Target, the DUF1761-domain-containing protein from Sordariomycetes: MLEHFTPRHIMPLLVASATTFGGLWPFWSPKNAMLEFGLPESIAASRAAHPVMVLCSARTTALGMLMFAFYRQKELAAVDTVMSVMGAYLGLVDGYVCWKEGMTGKAVFRCVSGMAIAAWGLAGLTEGGF

Starting minibinder: SPEEDEALEYEIAQLLERLPELLIEIIARGGSDEAAATFHRAVFGAFEAVMNGDYKTAIEILTTAVEKFERMLN

The predicted pose of the binder on its target:
């Protein structure tokens, strides 16, 4: 992982770590994973929603694993591409869902973080653009 | 200084290699909501700190999480 490290790789490594390992939490505690994500207690306590949370988070982990795979292959432009799509789409959708469910603080966090991730990828900063 | 900044950045990278290794070990023992929450909050806290150029805070956040995981594993 670190054999090709430069400082501009800190941000994509943080993102990849968060998505890869953060998405594993629902396998043993979907309720607490949903609460940390930013969904209200009424949804997080719904056992009917728990399998959906597991499936949703598995897809997030797959995106993080893809980022690590491209990073290890030195495909840094591909890492930026994943960040662009993931940051923009998931940031907005996650933010919208949290906002609609009344979790405004989490909604802002998801949108801002997603926009920062997307901007990083669109600027090609992992590969070394500008 | 550029030398100090580079050292701080490399320390962050080493912590980002170590922290998931510890989390996987905790997961292998049956998982922990405390470990998952600690990991999530540490990585997002470090992300925010790095976005603000505050590498020392990011190192503190990540180091605290690593030490906590090491205590959980004995």
């Amino acid at each position: 992982m670190l054999e090709h490290f430069t400082p501009r790789h800190i941000m994509p490594l943080l993102v990849a770590s968060a998505t890869t390992f953060g998405g594993l939490w629902p396998f043993w505690s979907p309720k607490n994973a949903m609460l940390e994500f930013g969904l209200p207690e009424s949804i997080a306590a719904s056992r009917a929603a728990h399998p959906v949370m597991v499936l949703c988070s598995a897809r997030t982990t797959a995106l993080g694993m893809l980022m690590f795979a491209f990073y290890r292959q030195k495909e840094l432009a591909a890492v930026d591409t994943v960040m662009s799509v993931m940051g923009a789409y998931l940031g907005l959708v996650d933010g919208y869902v949290c906002w609609k469910e009344g979790m405004t603080g989490k909604a802002v966090f998801r949108c801002v973080s997603g926009m920062a991730i997307a901007a990083w990828g669109l600027a090609g900063l992992t590969e070394g653009g500008f | 200084s550029p030398e100090e900044d580079e050292a701080l950045e490399y320390e962050i990278a080493q912590l980002l290699e170590r922290l998931p290794e510890l989390l996987i070990e905790i997961i292998a023992r049956g998982g922990s909501d405390e470990a998952a929450a600690t990991f999530h909050r540490a990585v997002f806290g470090a992300f925010e700190a790095v976005m603000n150029g505050d590498y020392k805070t990011a190192i503190e956040i990540l180091t605290t999480a690593v030490e906590k995981f090491e205590r959980m594993l004995n």

All structures and effects on binding described here were computed by a predictive model, not measured in experiments.

The first round made the substitution E9→L in helix 1 of the binder, where the glutamate lay against target P7 and I10. Predicted binding was greatly improved, and this variant became the reference, the best design so far and the basis for further substitutions. Leucine touched the same residues, and binder Y10 gained a hydrogen bond to the backbone of target F5. Removing a carboxylate from this nonpolar patch probably helped.

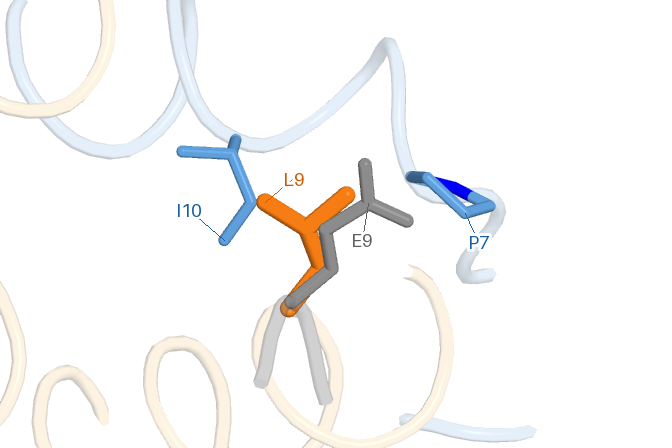
E9→L beside target P7 and I10, with the old side chain in gray, the new one in orange and target residues in blue. Dashes in these pictures mark polar contacts in a single prediction; the text follows the consensus of the predictions, so the two can differ.

Round 2 tested L23→M, further along helix 1, where leucine rested on target F21. The variant was predicted to bind more weakly and was dropped. Methionine met target W28 instead of F21, and hydrogen bonds from binder Y10 and D33 to target F5 and W28, respectively, were lost, suggesting a disturbed fit.

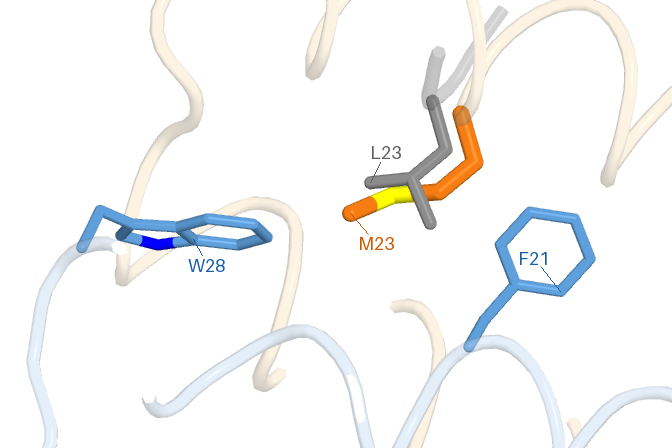
L23→M with target F21 and W28.

Round 3 combined P20→I with L23→M; both original residues contacted target F21. The pair was predicted to stabilize the complex and entered the reference. Binder I20, M23 and I27 all touched F21, and M23 also reached target W28. Comparison with round 2 pointed to I20 as the source of the gain, at least alongside M23. Isoleucine may have covered the aromatic ring better while restoring the helical backbone hydrogen bond that proline cannot donate.

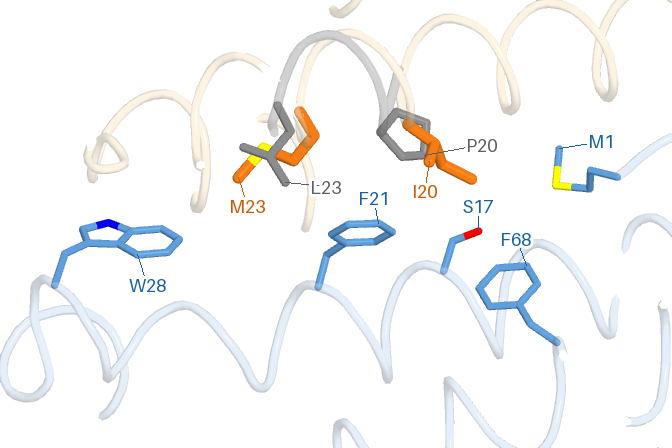
P20→I and L23→M with target M1, S17, F21, W28 and F68.

Round 4 paired Q14→V in helix 1 with D33→P in helix 2. Q14 grazed target L2, whereas D33 hydrogen-bonded to target W25, S29 and N32. Predicted binding was essentially unchanged, and neither was kept. V14 leaned on L2 and P33 on target W28, perhaps offsetting the loss of those bonds and of the salt bridge from binder R41 to target E36.

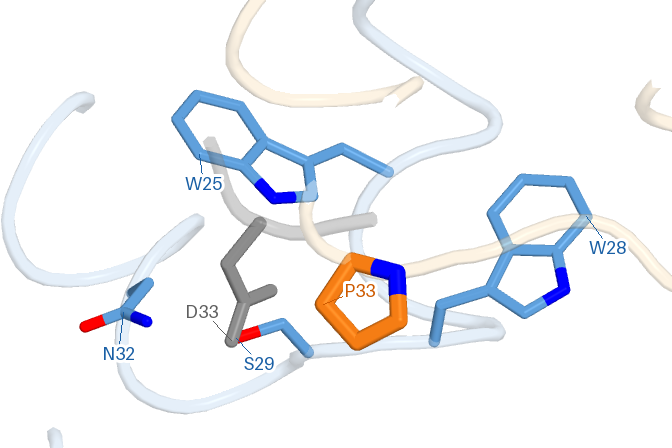
D33→P with target W25, W28, S29 and N32.

In round 5, E6→L replaced a helix 1 glutamate adjoining target P7. This was predicted to destabilize the complex and was discarded. Leucine still touched P7, so the contacts offered no explanation.

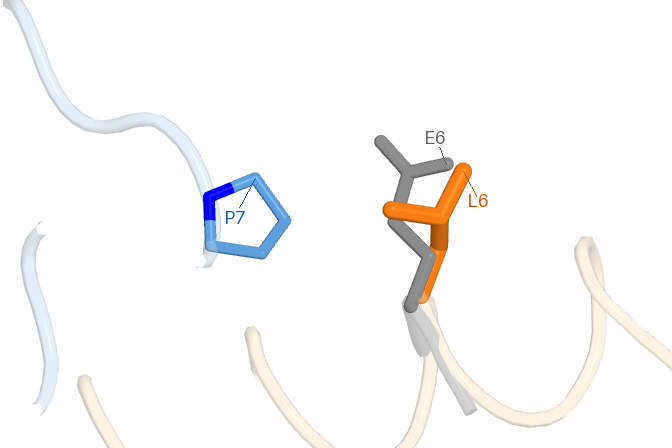
E6→L beside target P7.

Round 6 introduced M23→I where methionine spanned target F21 and W28. The variant was predicted to bind about as tightly as the reference, which kept M23. Isoleucine retained only F21, implying that reaching W28 from here mattered little.

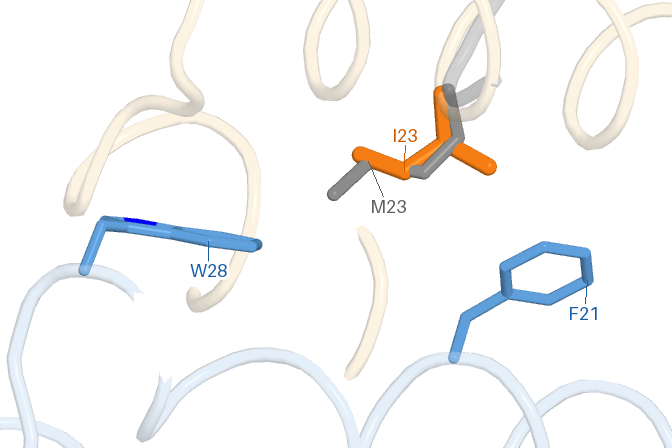
M23→I with target F21 and W28.

Round 7 examined E17→F at a helix 1 site touching target M1 and L2. Predicted binding stayed level, and E17 remained. The ring additionally reached target L13 and F68, but binder F47 parted from target A116 and I117, so gains on one helix may have been cancelled on the other.

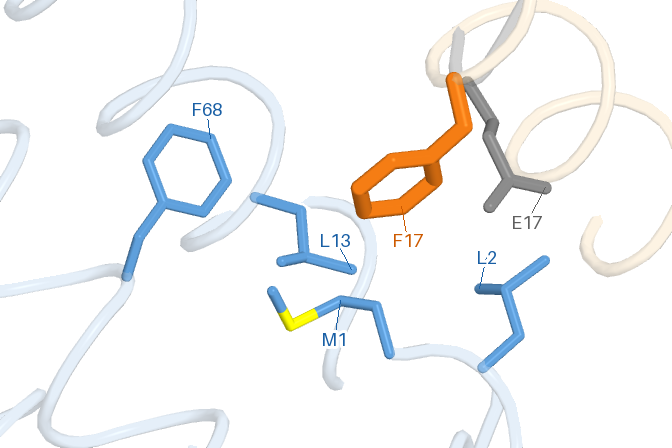
E17→F among target M1, L2, L13 and F68.

In round 8, I27→W enlarged a residue late in helix 1 that contacted target F21 and W28. The predicted stability of the complex hardly moved, and I27 was retained. Tryptophan kept W28 but gave up F21, and its extra surface apparently brought no net benefit.

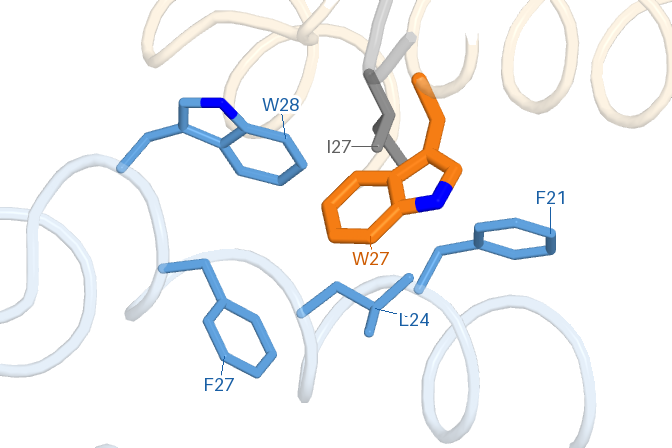
I27→W with target F21, L24, F27 and W28.

Round 9 made I12→Y in helix 1, where isoleucine sat against target I10. Predicted binding was sharply reduced, and the reference stood. Tyrosine touched both I10 and target L14, so lost contact was not the evident cause. Its bulky ring and hydroxyl may have been hard to accommodate among these aliphatic side chains.

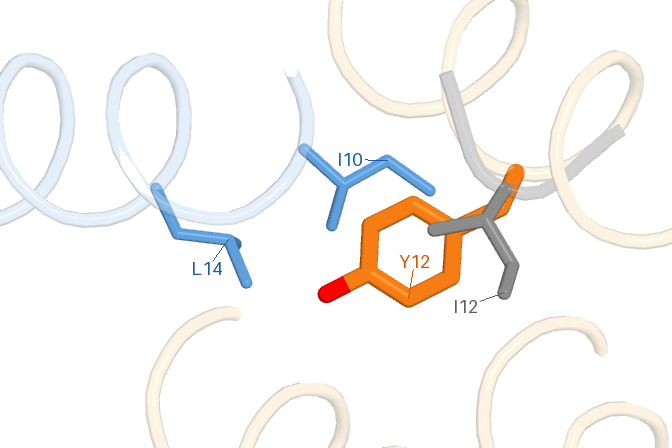
I12→Y with target I10 and L14.

Round 10 tested L9→K, at a leucine that by then contacted only target P7. Predicted binding was about the same, and L9 stayed. Lysine also lay against P7, presumably through its methylene groups. This suggested that the first round's gain owed more to removing glutamate than to leucine itself.

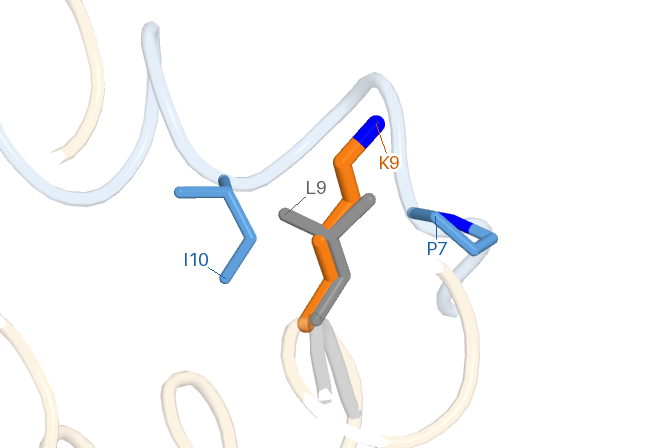
L9→K with target P7 and I10.

In round 11, A46→R replaced a helix 2 alanine in marginal contact with target L14. The substitution was predicted to destabilize the complex severely and was rejected. Arginine found no consistent partner on the target. A long, charged side chain probably fitted poorly in a space suited to a methyl group.

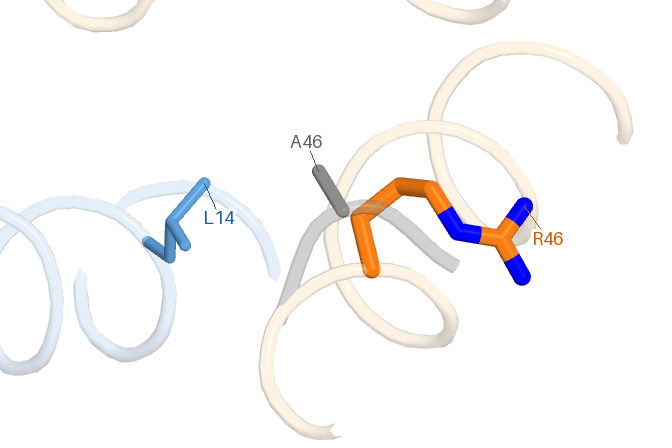
A46→R near target L14.

Round 12 introduced F44→V in helix 2, where the ring touched target A18 and F109. This variant was predicted to bind more tightly and became the reference. Valine kept only F109. Among other shifts, binder L9 regained target I10, and the backbone of binder G30 hydrogen-bonded to target W28. The smaller residue may have let the helices settle better, although both shifts had also appeared in neutral variants.

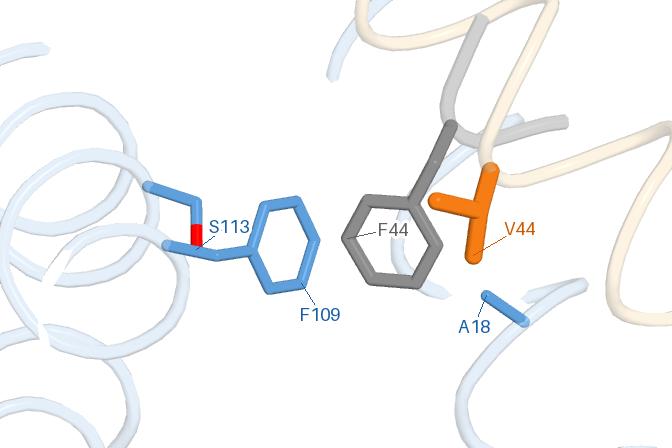
F44→V with target A18, F109 and S113.

Round 13 tried A36→L at a helix 2 position facing target W25. No appreciable change in binding was predicted, so alanine was kept. Leucine extended to target L24 and W28 as well, but alanine apparently already sufficed.

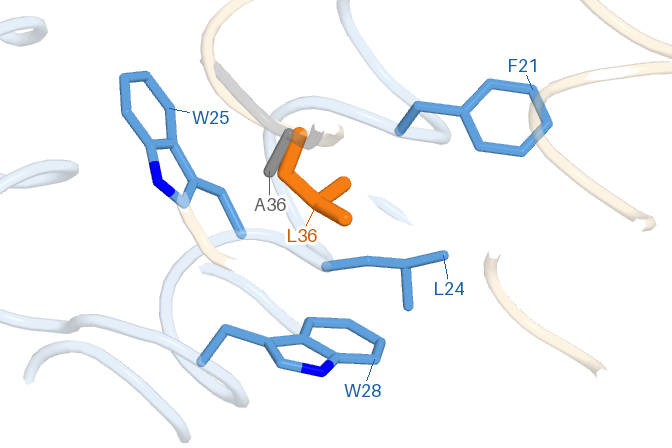
A36→L with target F21, L24, W25 and W28.

Round 14 joined S32→L, in the binder's loop, with D33→N. S32 skimmed target W28, while D33 hydrogen-bonded to target W25 and N32. Together they reduced predicted binding and were set aside. Both new residues touched W28, and L32 also met target L24, but the aspartate's bonds disappeared and binder I27 and G30 lost their hold on W28. Those losses plausibly outweighed the new contacts, though neither substitution could be blamed individually.

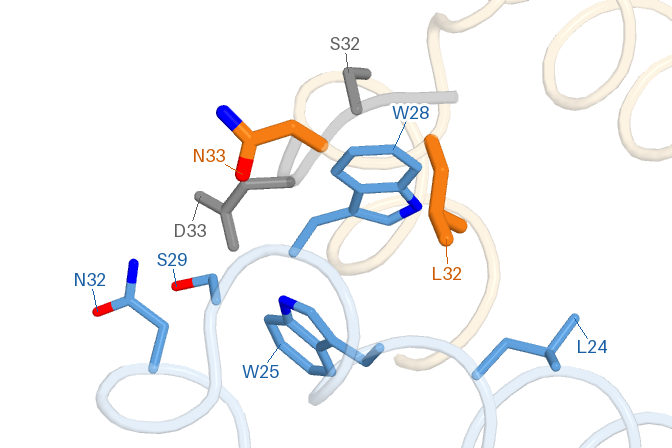
S32→L and D33→N with target L24, W25, W28, S29 and N32.

Round 15 returned to the glutamate beside target P7 with E6→I. Predicted binding was comparable to that of the reference, which kept E6. Isoleucine maintained the contact, while binder Y10 lost its hydrogen bond to target F5. Why isoleucine was tolerated when leucine was not remained unclear.

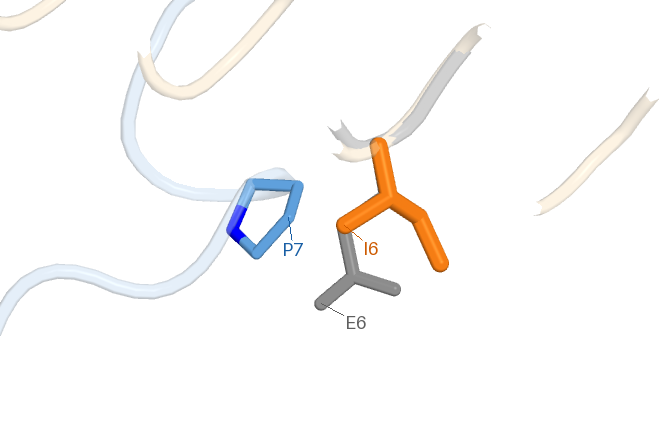
E6→I beside target P7.

Round 16 coupled Q14→A with the loop substitution G31→S, at residues that only brushed target L2 and W28, respectively. The complex was predicted to be similarly stable, and neither was adopted. Alanine remained peripheral, serine made fuller contact with W28, and binder Y10 again lost its hydrogen bond, possibly an even trade.

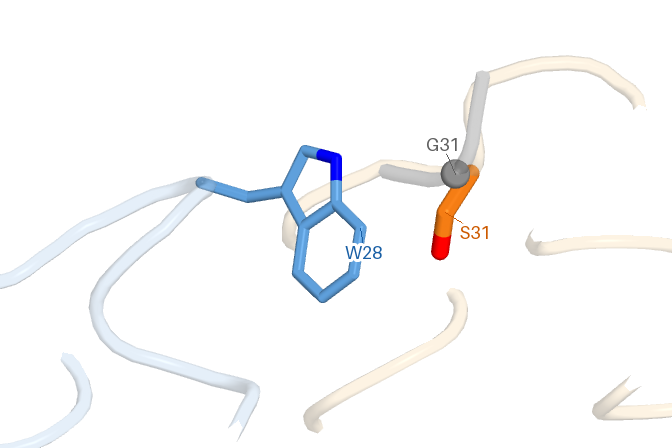
G31→S beside target W28.

In round 17, D33→E and R41→H altered the hydrogen-bonding partner of target W25 and N32 and the salt-bridge partner of target E36. The pair left predicted binding effectively unchanged and was not carried forward. Glutamate preserved both bonds and histidine hydrogen-bonded to E36, so each seemed able to fill its predecessor's role.

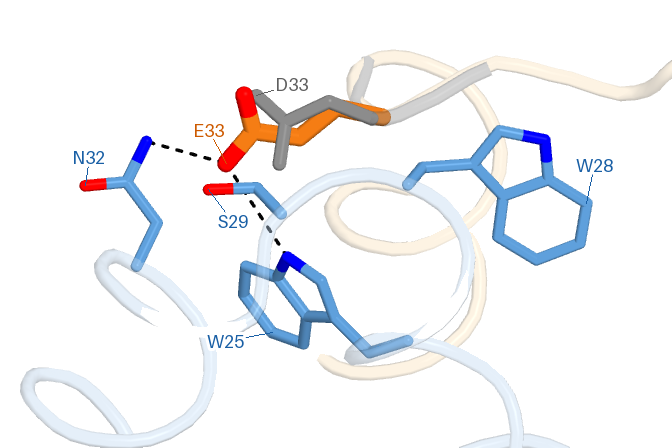
D33→E with target W25, W28, S29 and N32.

Round 18 placed A7→E at a helix 1 site with no persistent target contact. It was predicted neither to stabilize nor to destabilize the complex, and A7 remained. Glutamate likewise stayed clear of the target, which probably explained the result.

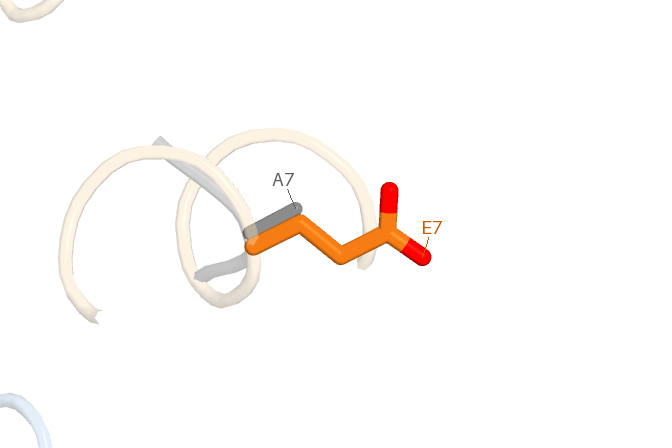
A7→E, with no target residue near enough to be drawn.

Round 19 made A37→K in helix 2, where alanine bordered target W25. The variant was predicted to bind much like the reference and was not retained. Lysine kept that contact, presumably using its hydrocarbon stem while leaving the charge in solvent.

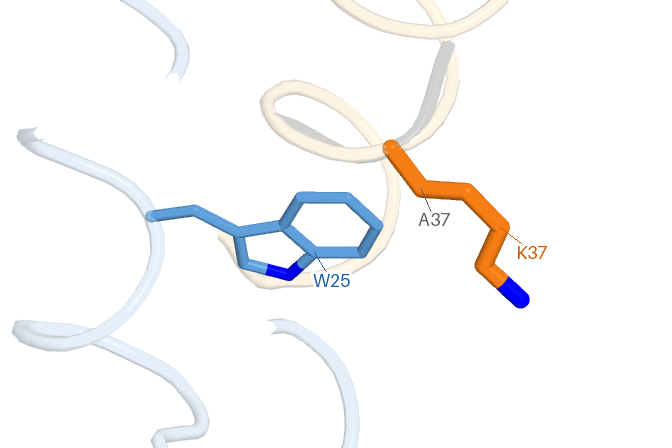
A37→K beside target W25.

The best design overall was that of round 12, carrying E9→L, P20→I, L23→M and F44→V. It was predicted to bind far more tightly than the starting design, with a confidently modelled interface.

Its sequence: SPEEDEALLYEIAQLLERLIELMIEIIARGGSDEAAATFHRAVVGAFEAVMNGDYKTAIEILTTAVEKFERMLN

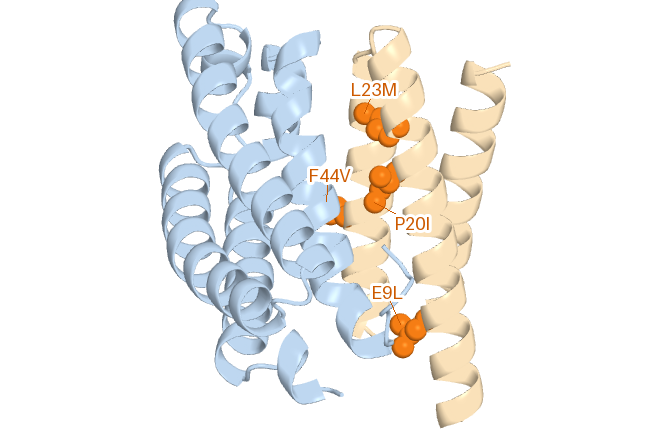
The whole final complex, with the target in pale blue, the binder in pale orange and side chains that differ from the start as orange spheres.

Overall, the predictions favored two binder helices presenting a largely nonpolar face. On helix 1, L9, I12 and L16 covered target P7, I10, L13 and L14, while I20, M23, I24 and I27 gathered around target F21. Position 9 accepted leucine or lysine in preference to glutamate, and position 20 favored isoleucine over proline; with I20 present, methionine or isoleucine served at 23. On helix 2, F39, V43, F47, V50 and M51 lined the target helix from M11 to F21, and valine was preferred to phenylalanine at 44, opposite target F109. Polar residues at binder 33 and 41 engaged target W25, N32 and E36, although one variant lost these bonds without a net penalty.

The predictions most strongly disfavored tyrosine at 12, arginine at 46 and glutamate at 9. They also went against leucine at 6, M23 while P20 remained, and L32 combined with N33. Larger hydrophobic residues at 17, 27 and 36 brought no predicted gain, suggesting that this target rewards side chains sized to their sites more than added bulk.